# TraR/DksA Family Regulator: Working Through a Minibinder Interface

The target is a TraR/DksA family transcriptional regulator from Streptomycetaceae.

Target sequence: MAAKKTAGGVTTAEDEAAVPSARTGGLAVRPGEDPWTPDEVAEARSVLQAEVLRLRSELVHSQEELTGLMRDSGDGAGDDQADTGTKNITREHELALAANAREMLEQTEHALERLDAGTYGLCEVCGRPIGKARMQAFPRATLCVEDKQKQERRG

Starting binder, the first template: SARRRLERRGEREFRRLLRAFEREFRKIARRVPARDLRREAVKAALRLFHPFMRRMAKLSEDEFQRHFDRLMDRLEELLRQQ

Co-folded model of the target and the binder:
Amino acid sequence: MAAKKTAGGVTTAEDEAAVPSARTGGLAVRPGEDPWTPDEVAEARSVLQAEVLRLRSELVHSQEELTGLMRDSGDGAGDDQADTGTKNITREHELALAANAREMLEQTEHALERLDAGTYGLCEVCGRPIGKARMQAFPRATLCVEDKQKQERRG
Amino acid sequence: SARRRLERRGEREFRRLLRAFEREFRKIARRVPARDLRREAVKAALRLFHPFMRRMAKLSEDEFQRHFDRLMDRLEELLRQQ
């Protein structure tokens, strides 16, 4: 059994949260944050699962709209060029919405995988904790503030 | 421009959120021991921040991140004043 050592001071619980392990049930927290509780983990999972359902529903609706547009295009062998142009613009808009929803769905499913793997809340570039409160506000976040800012400057 | 108008609406809604948070913080500070105050204040901040994000869904993620940082800065300021 490892010796229990706490640094004398006002922030001892914060010092212990720096490096969680899967066996301690600990998702990562920043210094000064309380450990994730089972209820907090369950809430994060619930939020992400609800978002998956919402996005899958959105994609079903988008597919129905696109199917309708394609049938109209196939039936429109007599259409003038203005009608064809309008239908193409509407189709391109629906395709863009679907691509965005698919990307969001992938990010949401990725976050659920990270919850299961115990890596939820770690920055995917540097491995440091993003922060529990930040994850609760932005459940799909994969980068800490520093690495997100670096990515934006490179871009 | 439309973007500037959206940002001004976001600022107004954020200020309303901030006033609501300050009210909740004072209630919590009267009822919760000092050792629990940060935890309860963070919970209150998140309860208020999620509806703000839903009301202002057209704001960018970067705008939400900046508002979140401002909210957490205010939370830390209020904790210091205790």

Every structure here is modelled, and every verdict on binding rests on a predicted interface score, not on a measurement.

## Phe49 on helix 2

I'm tempted to drop methionine in place of Phe49 from the panel. Would that mean missing a better binder? No, drop it; predicted binding falls a long way, and the template stays as it is. Phe49 sits on the binder's helix 2, where its ring rests against the target's Ala137 and Phe138. With methionine there, the model no longer settles on a placement it trusts, so there are no new contacts to compare. Methionine is also nonpolar, so greasiness alone doesn't seem to be enough; the likely loss is the flat aromatic surface facing Phe138.

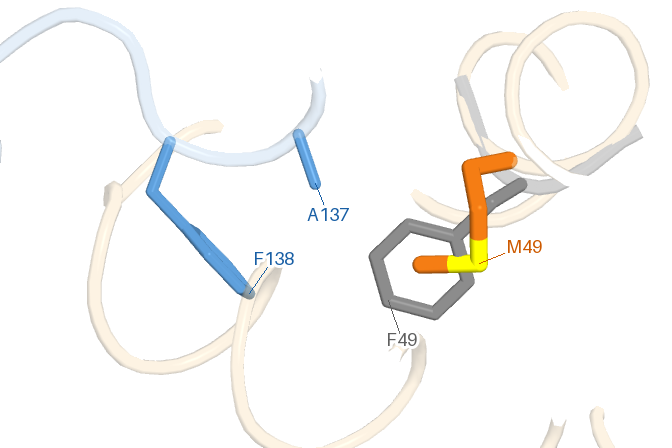
Methionine in place of Phe49, laid onto the earlier design's pose, with the old side chain in gray, the new one in orange and the target's Ala137 and Phe138 in blue. Only one of the repeated predictions is pictured each time, with dashes for its possible hydrogen bonds; a bond that most other predictions lack is treated as absent in the text.

What does leucine in place of Phe49 do to the strength of the complex? It weakens it, by a large margin in the prediction, and Phe49 remains in the template. The starting contacts are the same ones, Ala137 and Phe138 on the target, and again the modelled complex has no dependable arrangement. Leucine is nonpolar but smaller than phenylalanine and has no ring. Two different aliphatic replacements now fail in the same way, which fits the idea that this spot calls for an aromatic side chain.

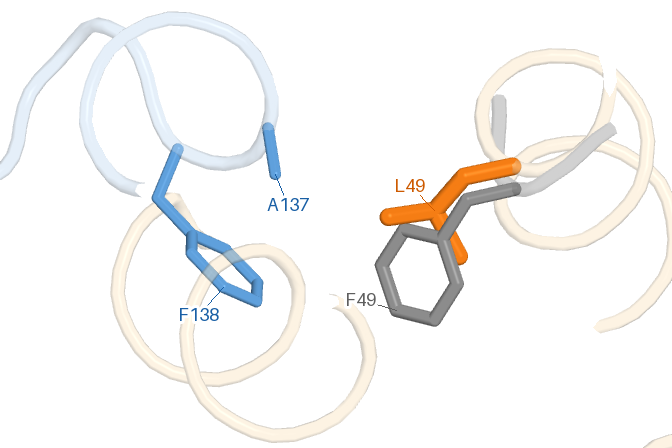
Leucine in place of Phe49, laid onto the earlier design's pose, with the target's Ala137 and Phe138.

## Along helix 3

What's tryptophan in place of Gln65 likely to do to binding? Likely diminish it, and severely; the template keeps Gln65. This residue lies on the binder's helix 3, where it hydrogen-bonds to the target's Arg134 and also lies against Phe138. An aromatic residue might sound attractive beside Phe138, yet the model finds no pose it can stand behind. Tryptophan is much bulkier than glutamine, so a plausible reading is that this position lacks room for it.

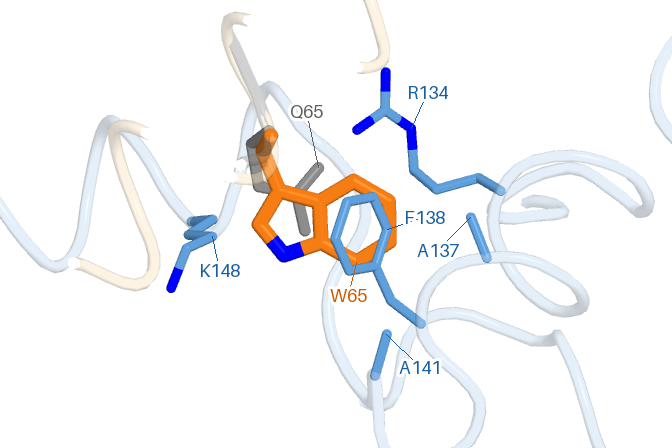
Tryptophan in place of Gln65, laid onto the earlier design's pose, with the target's Arg134, Ala137, Phe138, Ala141 and Lys148.

I'm tempted to drop methionine in place of Phe68 from the panel. Would that mean missing a better binder? No, drop it; the predicted loss is large, and the template is unchanged. Phe68, also on helix 3, touches more of the target than most of its neighbours do, lying against Ala133, Arg134, Ala137 and Phe138. The variant yields no reliable placement, so none of those contacts can be said to survive. As at position 49, methionine keeps the nonpolar character but gives up the ring, and that is the likeliest cost.

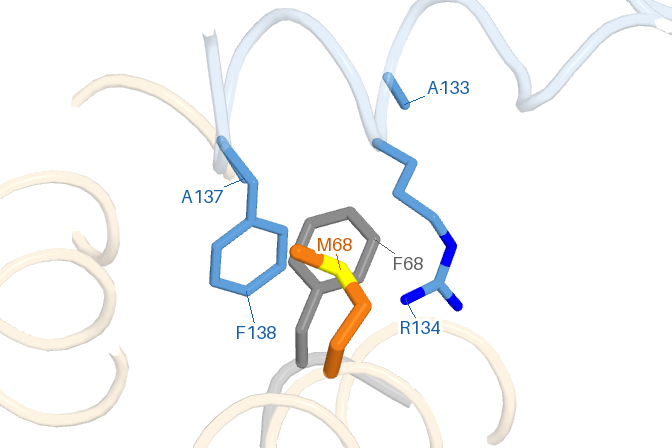
Methionine in place of Phe68, laid onto the earlier design's pose, with the target's Ala133, Arg134, Ala137 and Phe138.

What does asparagine in place of Asp69 do to the strength of the complex? It weakens it: the predicted decline is plain, though not among the most severe, and Asp69 stays. In the template this helix 3 residue forms a salt bridge with the target's Arg134. Asparagine is nearly the same size but uncharged. In the model it still hydrogen-bonds to Arg134 and even rests against Val145, so contact as such isn't lost. What goes is the negative charge opposite a positive one, which probably accounts for the drop.

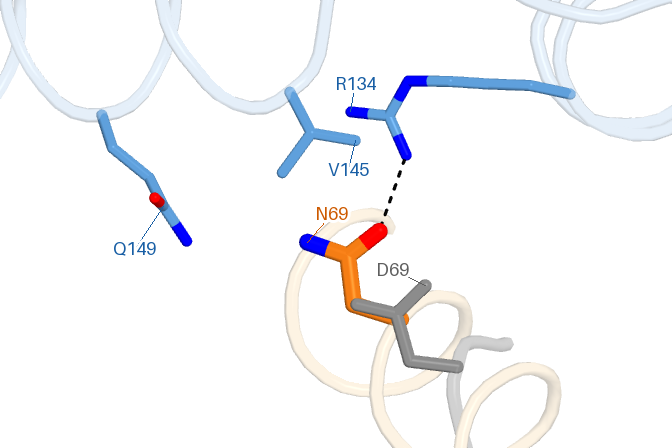
Asparagine in place of Asp69, with the target's Arg134, Val145 and Gln149.

What's a set of four mutations likely to do to binding: leucine in place of Phe49, arginine in place of Glu61, glutamate in place of Asp62 and tryptophan in place of Phe68? Likely diminish it, again by a wide margin, so none is carried forward. In the template, Phe49 and Phe68 cover the target's Ala137 and Phe138, Glu61 only grazes Phe138, and Asp62 pairs with Lys148 while sitting uncomfortably near the like-charged Glu152. The variant has no trustworthy pose. Leucine at 49 already fails alone, so it may be enough to explain the result; the other three can't be judged from this set.

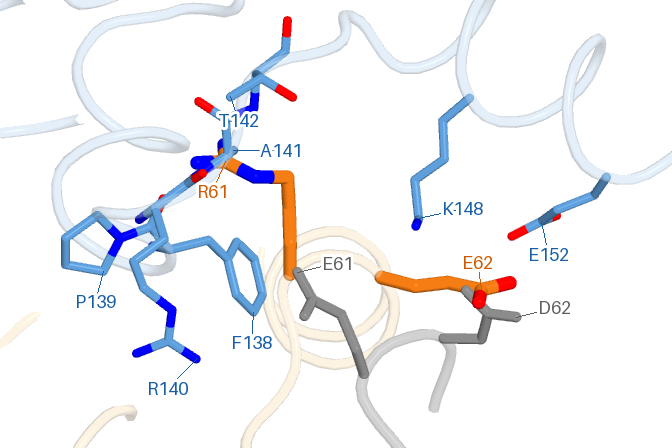
Arginine in place of Glu61 and glutamate in place of Asp62, laid onto the earlier design's pose, with target residues including Phe138, Arg140, Lys148 and Glu152.

## Between helix 2 and helix 3

I'm tempted to drop glycine in place of Met53 from the panel. Would that mean missing a better binder? No, drop it; predicted binding drops sharply, and Met53 is kept. Met53 is on helix 2, and its side chain lies against the target's Phe138. Glycine has no side chain to offer, and the model can't place the variant with any confidence. The loss of that nonpolar contact is a likely reason, and glycine's well-known tendency to loosen helices may add to it.

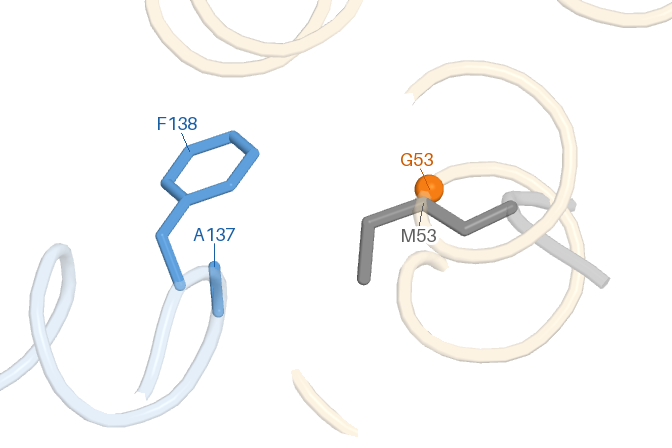
Glycine in place of Met53, laid onto the earlier design's pose, with the target's Ala137 and Phe138.

What do four mutations together, glutamine in place of Arg39, aspartate in place of Glu61, methionine in place of Asp69 and leucine in place of Met72, do to the strength of the complex? They weaken it, with a large predicted loss, and the template holds. Before the change, Arg39 just reaches the target's Asp34, Glu61 brushes Phe138, Met72 brushes Ala133, and Asp69 makes its salt bridge with Arg134. Afterwards there is no firm pose. Methionine can't replace the charge of Asp69, which is a reasonable suspect, but the set doesn't separate the four.

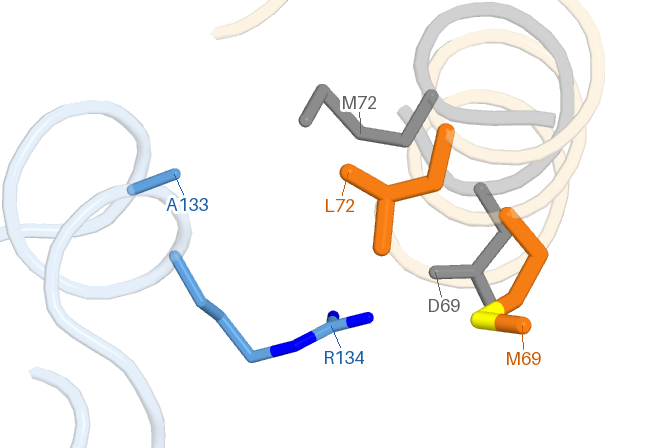
Leucine in place of Met72 and methionine in place of Asp69, laid onto the earlier design's pose, with the target's Ala133 and Arg134.

What's lysine in place of His50 likely to do to binding? Likely enhance it; the variant is predicted to bind better and becomes the new template. His50, on helix 2, starts with a hydrogen bond from its side chain to the backbone of the target's Gln136, and it lies against Ala137. Lysine has neither contact and does no more than skim Gln136. Counting contacts at this position would point the other way, so the contacts don't explain the gain.

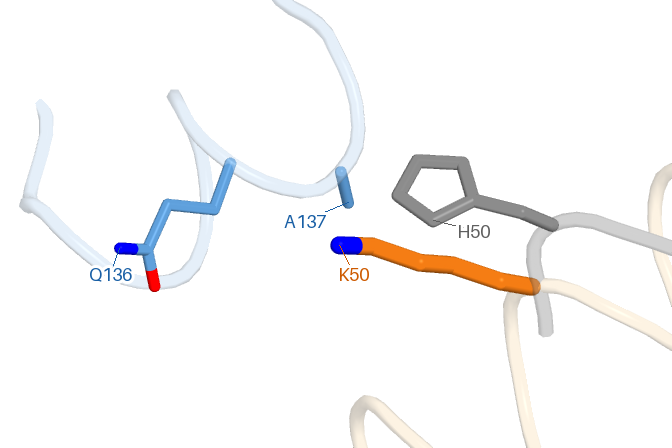
Lysine in place of His50, with the target's Gln136 and Ala137.

## Arg66 and its neighbours

I'm tempted to drop threonine in place of Arg66 from the panel. Would that mean missing a better binder? No, drop it; binding is expected to decline clearly, and the template, now with Lys50, keeps its arginine. Arg66 is on helix 3 and forms a salt bridge with the target's Glu152. Threonine is short and uncharged, and it holds no lasting contact with the target. Nearby, the binder's Asp69 also stops touching Val145. The lost pairing of opposite charges is the simplest explanation.

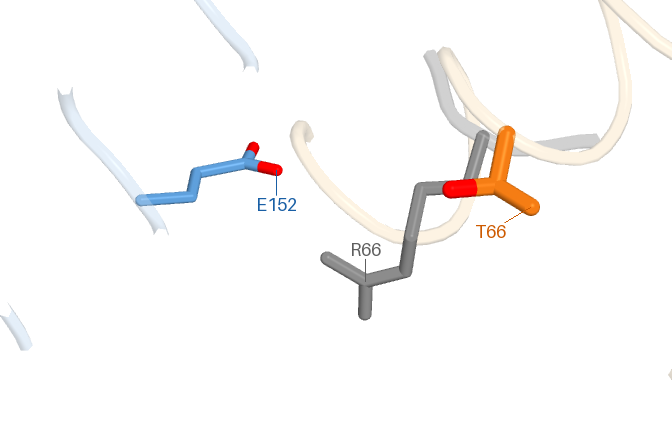
Threonine in place of Arg66, with the target's Glu152.

What does tyrosine in place of Arg66 do to the strength of the complex? It weakens it, and the computed drop is larger than with threonine; Arg66 stays. The template's salt bridge to the target's Glu152 is again what's at stake, and this time the model gives no placement worth relying on. Tyrosine is large but, like threonine, normally uncharged, so size can't stand in for the positive charge that Glu152 appears to favor.

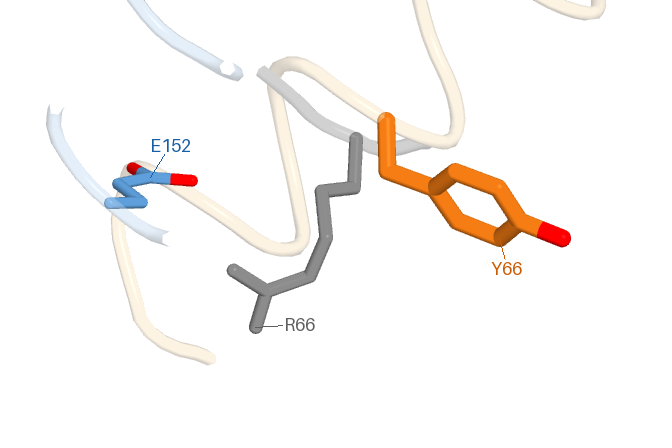
Tyrosine in place of Arg66, with the target's Glu152.

What's another set of four likely to do to binding: arginine in place of Glu40, glycine in place of Lys50, aspartate in place of Glu61 and arginine in place of Gln65? Likely diminish it, and heavily, so all four are left out. Glu40 has no steady contact with the target, and Lys50 skims Gln136. Glu61, in the current template, lies against Phe138 and forms a salt bridge with Arg140, while Gln65 bonds to Arg134 and touches Phe138. No dependable pose comes back. Arginine at 65 would put a positive charge near the target's own Arg134, a possible source of trouble, but any of the four could contribute.

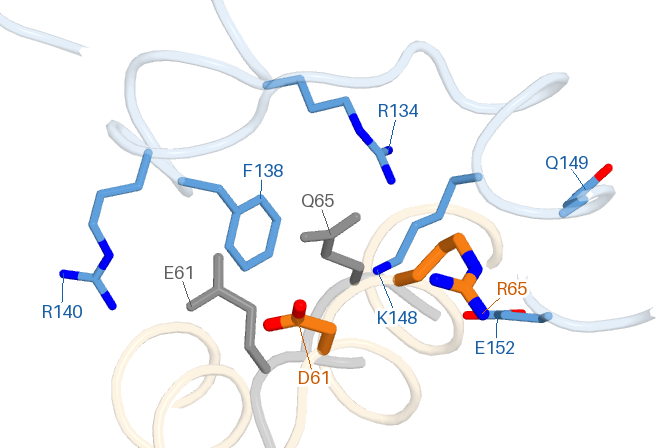
Arginine in place of Gln65 and aspartate in place of Glu61, laid onto the earlier design's pose, with target residues including Arg134, Phe138, Arg140 and Lys148.

I'm tempted to drop a variant with alanine in place of Arg4, glutamine in place of Glu7, lysine in place of Phe64 and methionine in place of Gln65 from the panel. Would that mean missing a better binder? Yes, keep it; it is predicted to bind better, and all four mutations join the template. Residues 4 and 7, on helix 1, have no steady target contact before or after. On helix 3, Lys64 still lies against the target's Phe138, as Phe64 did. Met65 also keeps its contact with Phe138 but gives up the hydrogen bond to Arg134, and Asp69 loses its touch on Val145. Methionine may suit the nonpolar surface of Phe138, but the four arrive together and the gain can't be assigned to any one.

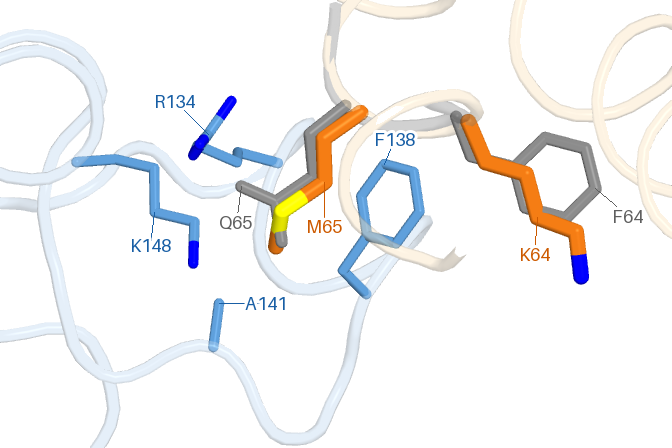
Methionine in place of Gln65 and lysine in place of Phe64, with the target's Arg134, Phe138, Ala141 and Lys148.

## The loop and the outer positions

What does glutamate in place of Met56 do to the strength of the complex? Nothing notable in the prediction, so the template carries on without it. Met56 lies in a loop and has no steady contact with the target, and neither does the glutamate. One change appears elsewhere: the binder's Glu61 no longer forms its salt bridge with Arg140. The overall verdict hardly moves, which suggests that this particular pairing isn't decisive on its own.

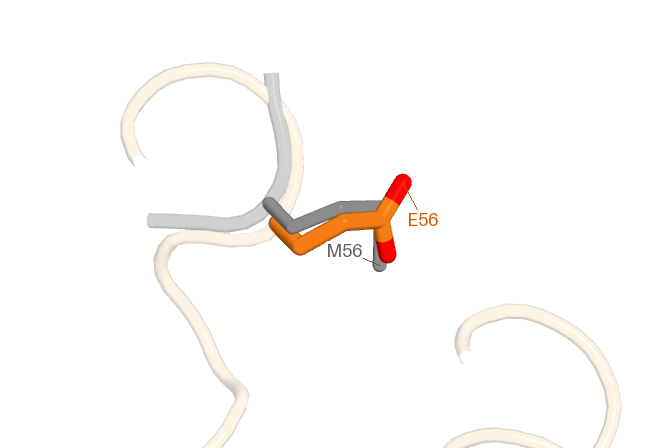
Glutamate in place of Met56, with no target residue close enough to be drawn.

What are arginine in place of Lys27, threonine in place of Val42, alanine in place of Pro51 and leucine in place of Lys64, taken together, likely to do to binding? Likely nothing much; the variant is modelled as about equal, and the template is retained. Residues 27 and 51 make no steady target contact in either version, and residue 42 only grazes Ala133 in both. Leu64 rests against the target's Phe138 just as Lys64 did, and Asp69 regains its touch on Val145. With the contacts so similar, a level result is unsurprising, although small effects could be cancelling out within the set.

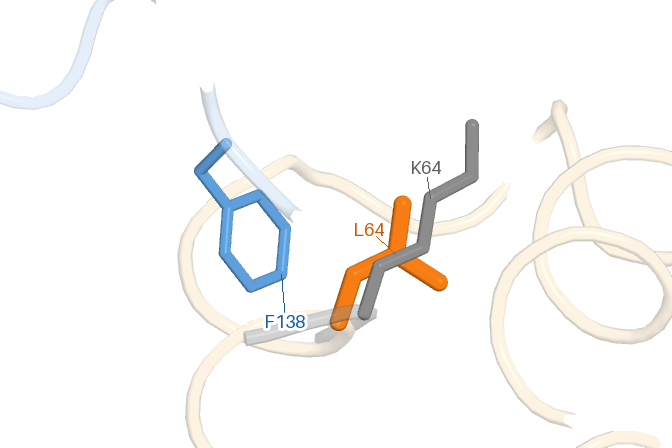
Leucine in place of Lys64, with the target's Phe138.

I'm tempted to drop the combination of asparagine in place of Arg39, leucine in place of Val42, valine in place of Glu61 and histidine in place of Arg66 from the panel. Would that mean missing a better binder? No, drop it; the predicted decline is large, and the template stands. Three of its charged contacts go. Arg39 has a salt bridge with the target's Asp34, but asparagine only grazes Asp34 and Lys132. Glu61 loses both Phe138 and Arg140, and Arg66 loses Glu152, with no steady contact from the histidine. Residue 42 brushes Ala133 either way. Losing several charge pairs at once is the probable cause, though their shares can't be told apart.

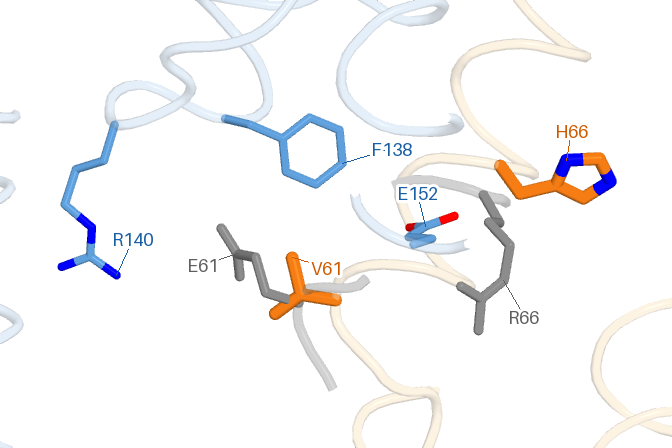
Valine in place of Glu61 and histidine in place of Arg66, with the target's Phe138, Arg140 and Glu152.

## Phe68 on helix 3

What does arginine in place of Phe68 do to the strength of the complex? It weakens it severely, according to the model, and Phe68 is kept. Its ring lies among the target's Ala133, Arg134, Ala137 and Phe138. Arginine swaps that nonpolar surface for a positive charge beside the target's own Arg134, and no credible pose results. Repulsion and the lost ring are both plausible reasons.

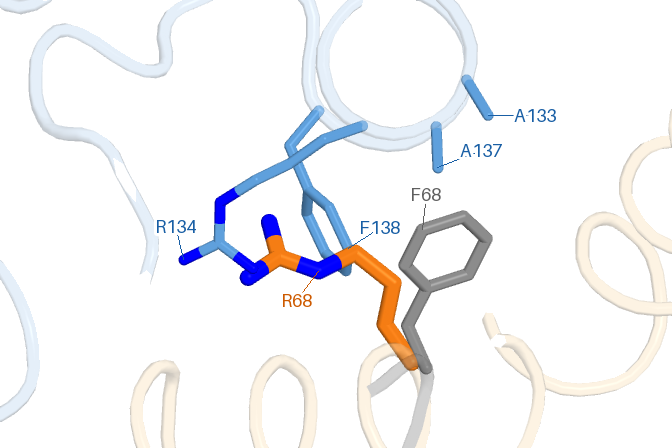
Arginine in place of Phe68, laid onto the earlier design's pose, with the target's Ala133, Arg134, Ala137 and Phe138.

What's tyrosine in place of Phe68 likely to do to binding? Likely nothing; the two are predicted to be about equal, so the template keeps its phenylalanine. Tyr68 still lies against the target's Arg134, Ala137 and Phe138. It loses Ala133 but adds a side-chain hydrogen bond to the backbone of Arg134, and the binder's Arg39 now also rests against Asp34. Tyrosine keeps the aromatic ring, which probably explains why it is tolerated here.

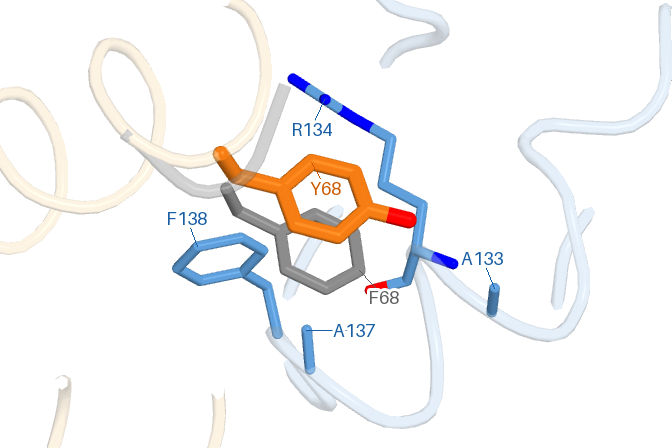
Tyrosine in place of Phe68, with the target's Ala133, Arg134, Ala137 and Phe138.

I'm tempted to drop isoleucine in place of Phe68 from the panel. Would that mean missing a better binder? No, drop it; computed binding falls far below the template, which is unchanged. The same four target residues are at stake, and the model offers no placement to trust. Isoleucine is nonpolar but has no ring, so it fits the pattern set by methionine at this position.

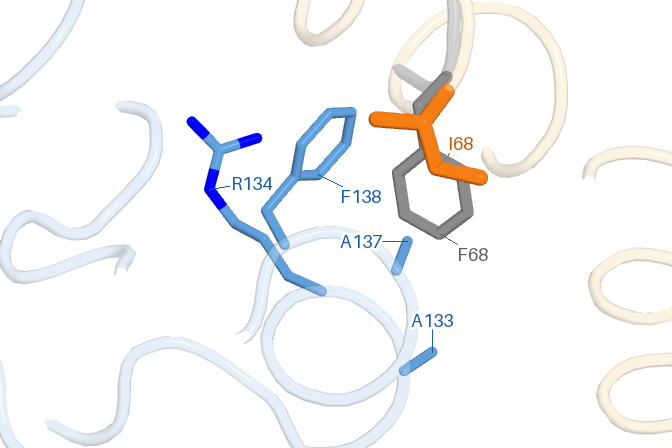
Isoleucine in place of Phe68, laid onto the earlier design's pose, with the target's Ala133, Arg134, Ala137 and Phe138.

The best design overall is therefore the template that has carried Lys50, Ala4, Gln7, Lys64 and Met65 since they were adopted. It is predicted to bind far better than the starting design.

Final binder: SARARLQRRGEREFRRLLRAFEREFRKIARRVPARDLRREAVKAALRLFKPFMRRMAKLSEDEKMRHFDRLMDRLEELLRQQ

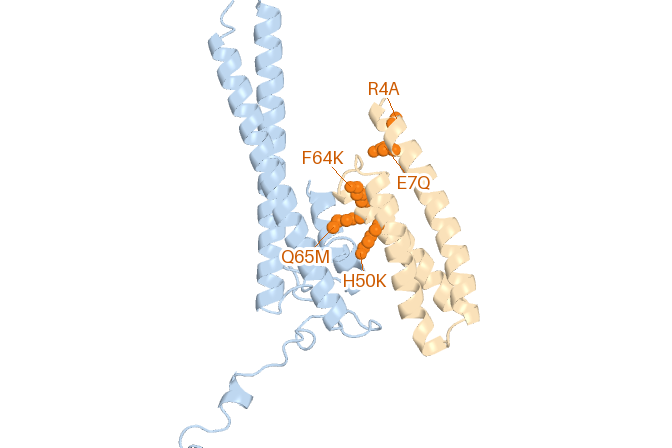
The whole final complex, with the target in pale blue, the binder in pale orange and the side chains that differ from the start shown as orange spheres.

## What this target wants from a binder

The predictions favor a nonpolar center built around the target's Phe138, with charged residues around it. On the binder, positions 49 and 68 carry that center, and both appear to need an aromatic ring. Phenylalanine is the only residue that holds up at 49, while 68 accepts phenylalanine or tyrosine. Aliphatic residues at either position are best avoided, as is arginine at 68. Tryptophan at 68 appears only within a failed set, so it remains an open question. Position 53 needs a real side chain; methionine serves, and glycine does not.

Around that center, charge should be matched to the target. An acid at 69 suits Arg134, and the neutral asparagine is predicted to be weaker. Arginine at 66 suits Glu152, and every replacement tried there does worse, although histidine was tested only in company. Asp62 facing Lys148, Glu61 facing Arg140 and Arg39 facing Asp34 follow the same logic, but their replacements came only in sets, so the support is thinner.

Some positions are more forgiving. Residue 64 can be lysine or leucine with little predicted difference, at least within the set tested. Residue 65 works as glutamine or methionine, but tryptophan there is best avoided. Lysine at 50 is favored over histidine, for reasons the contacts don't show.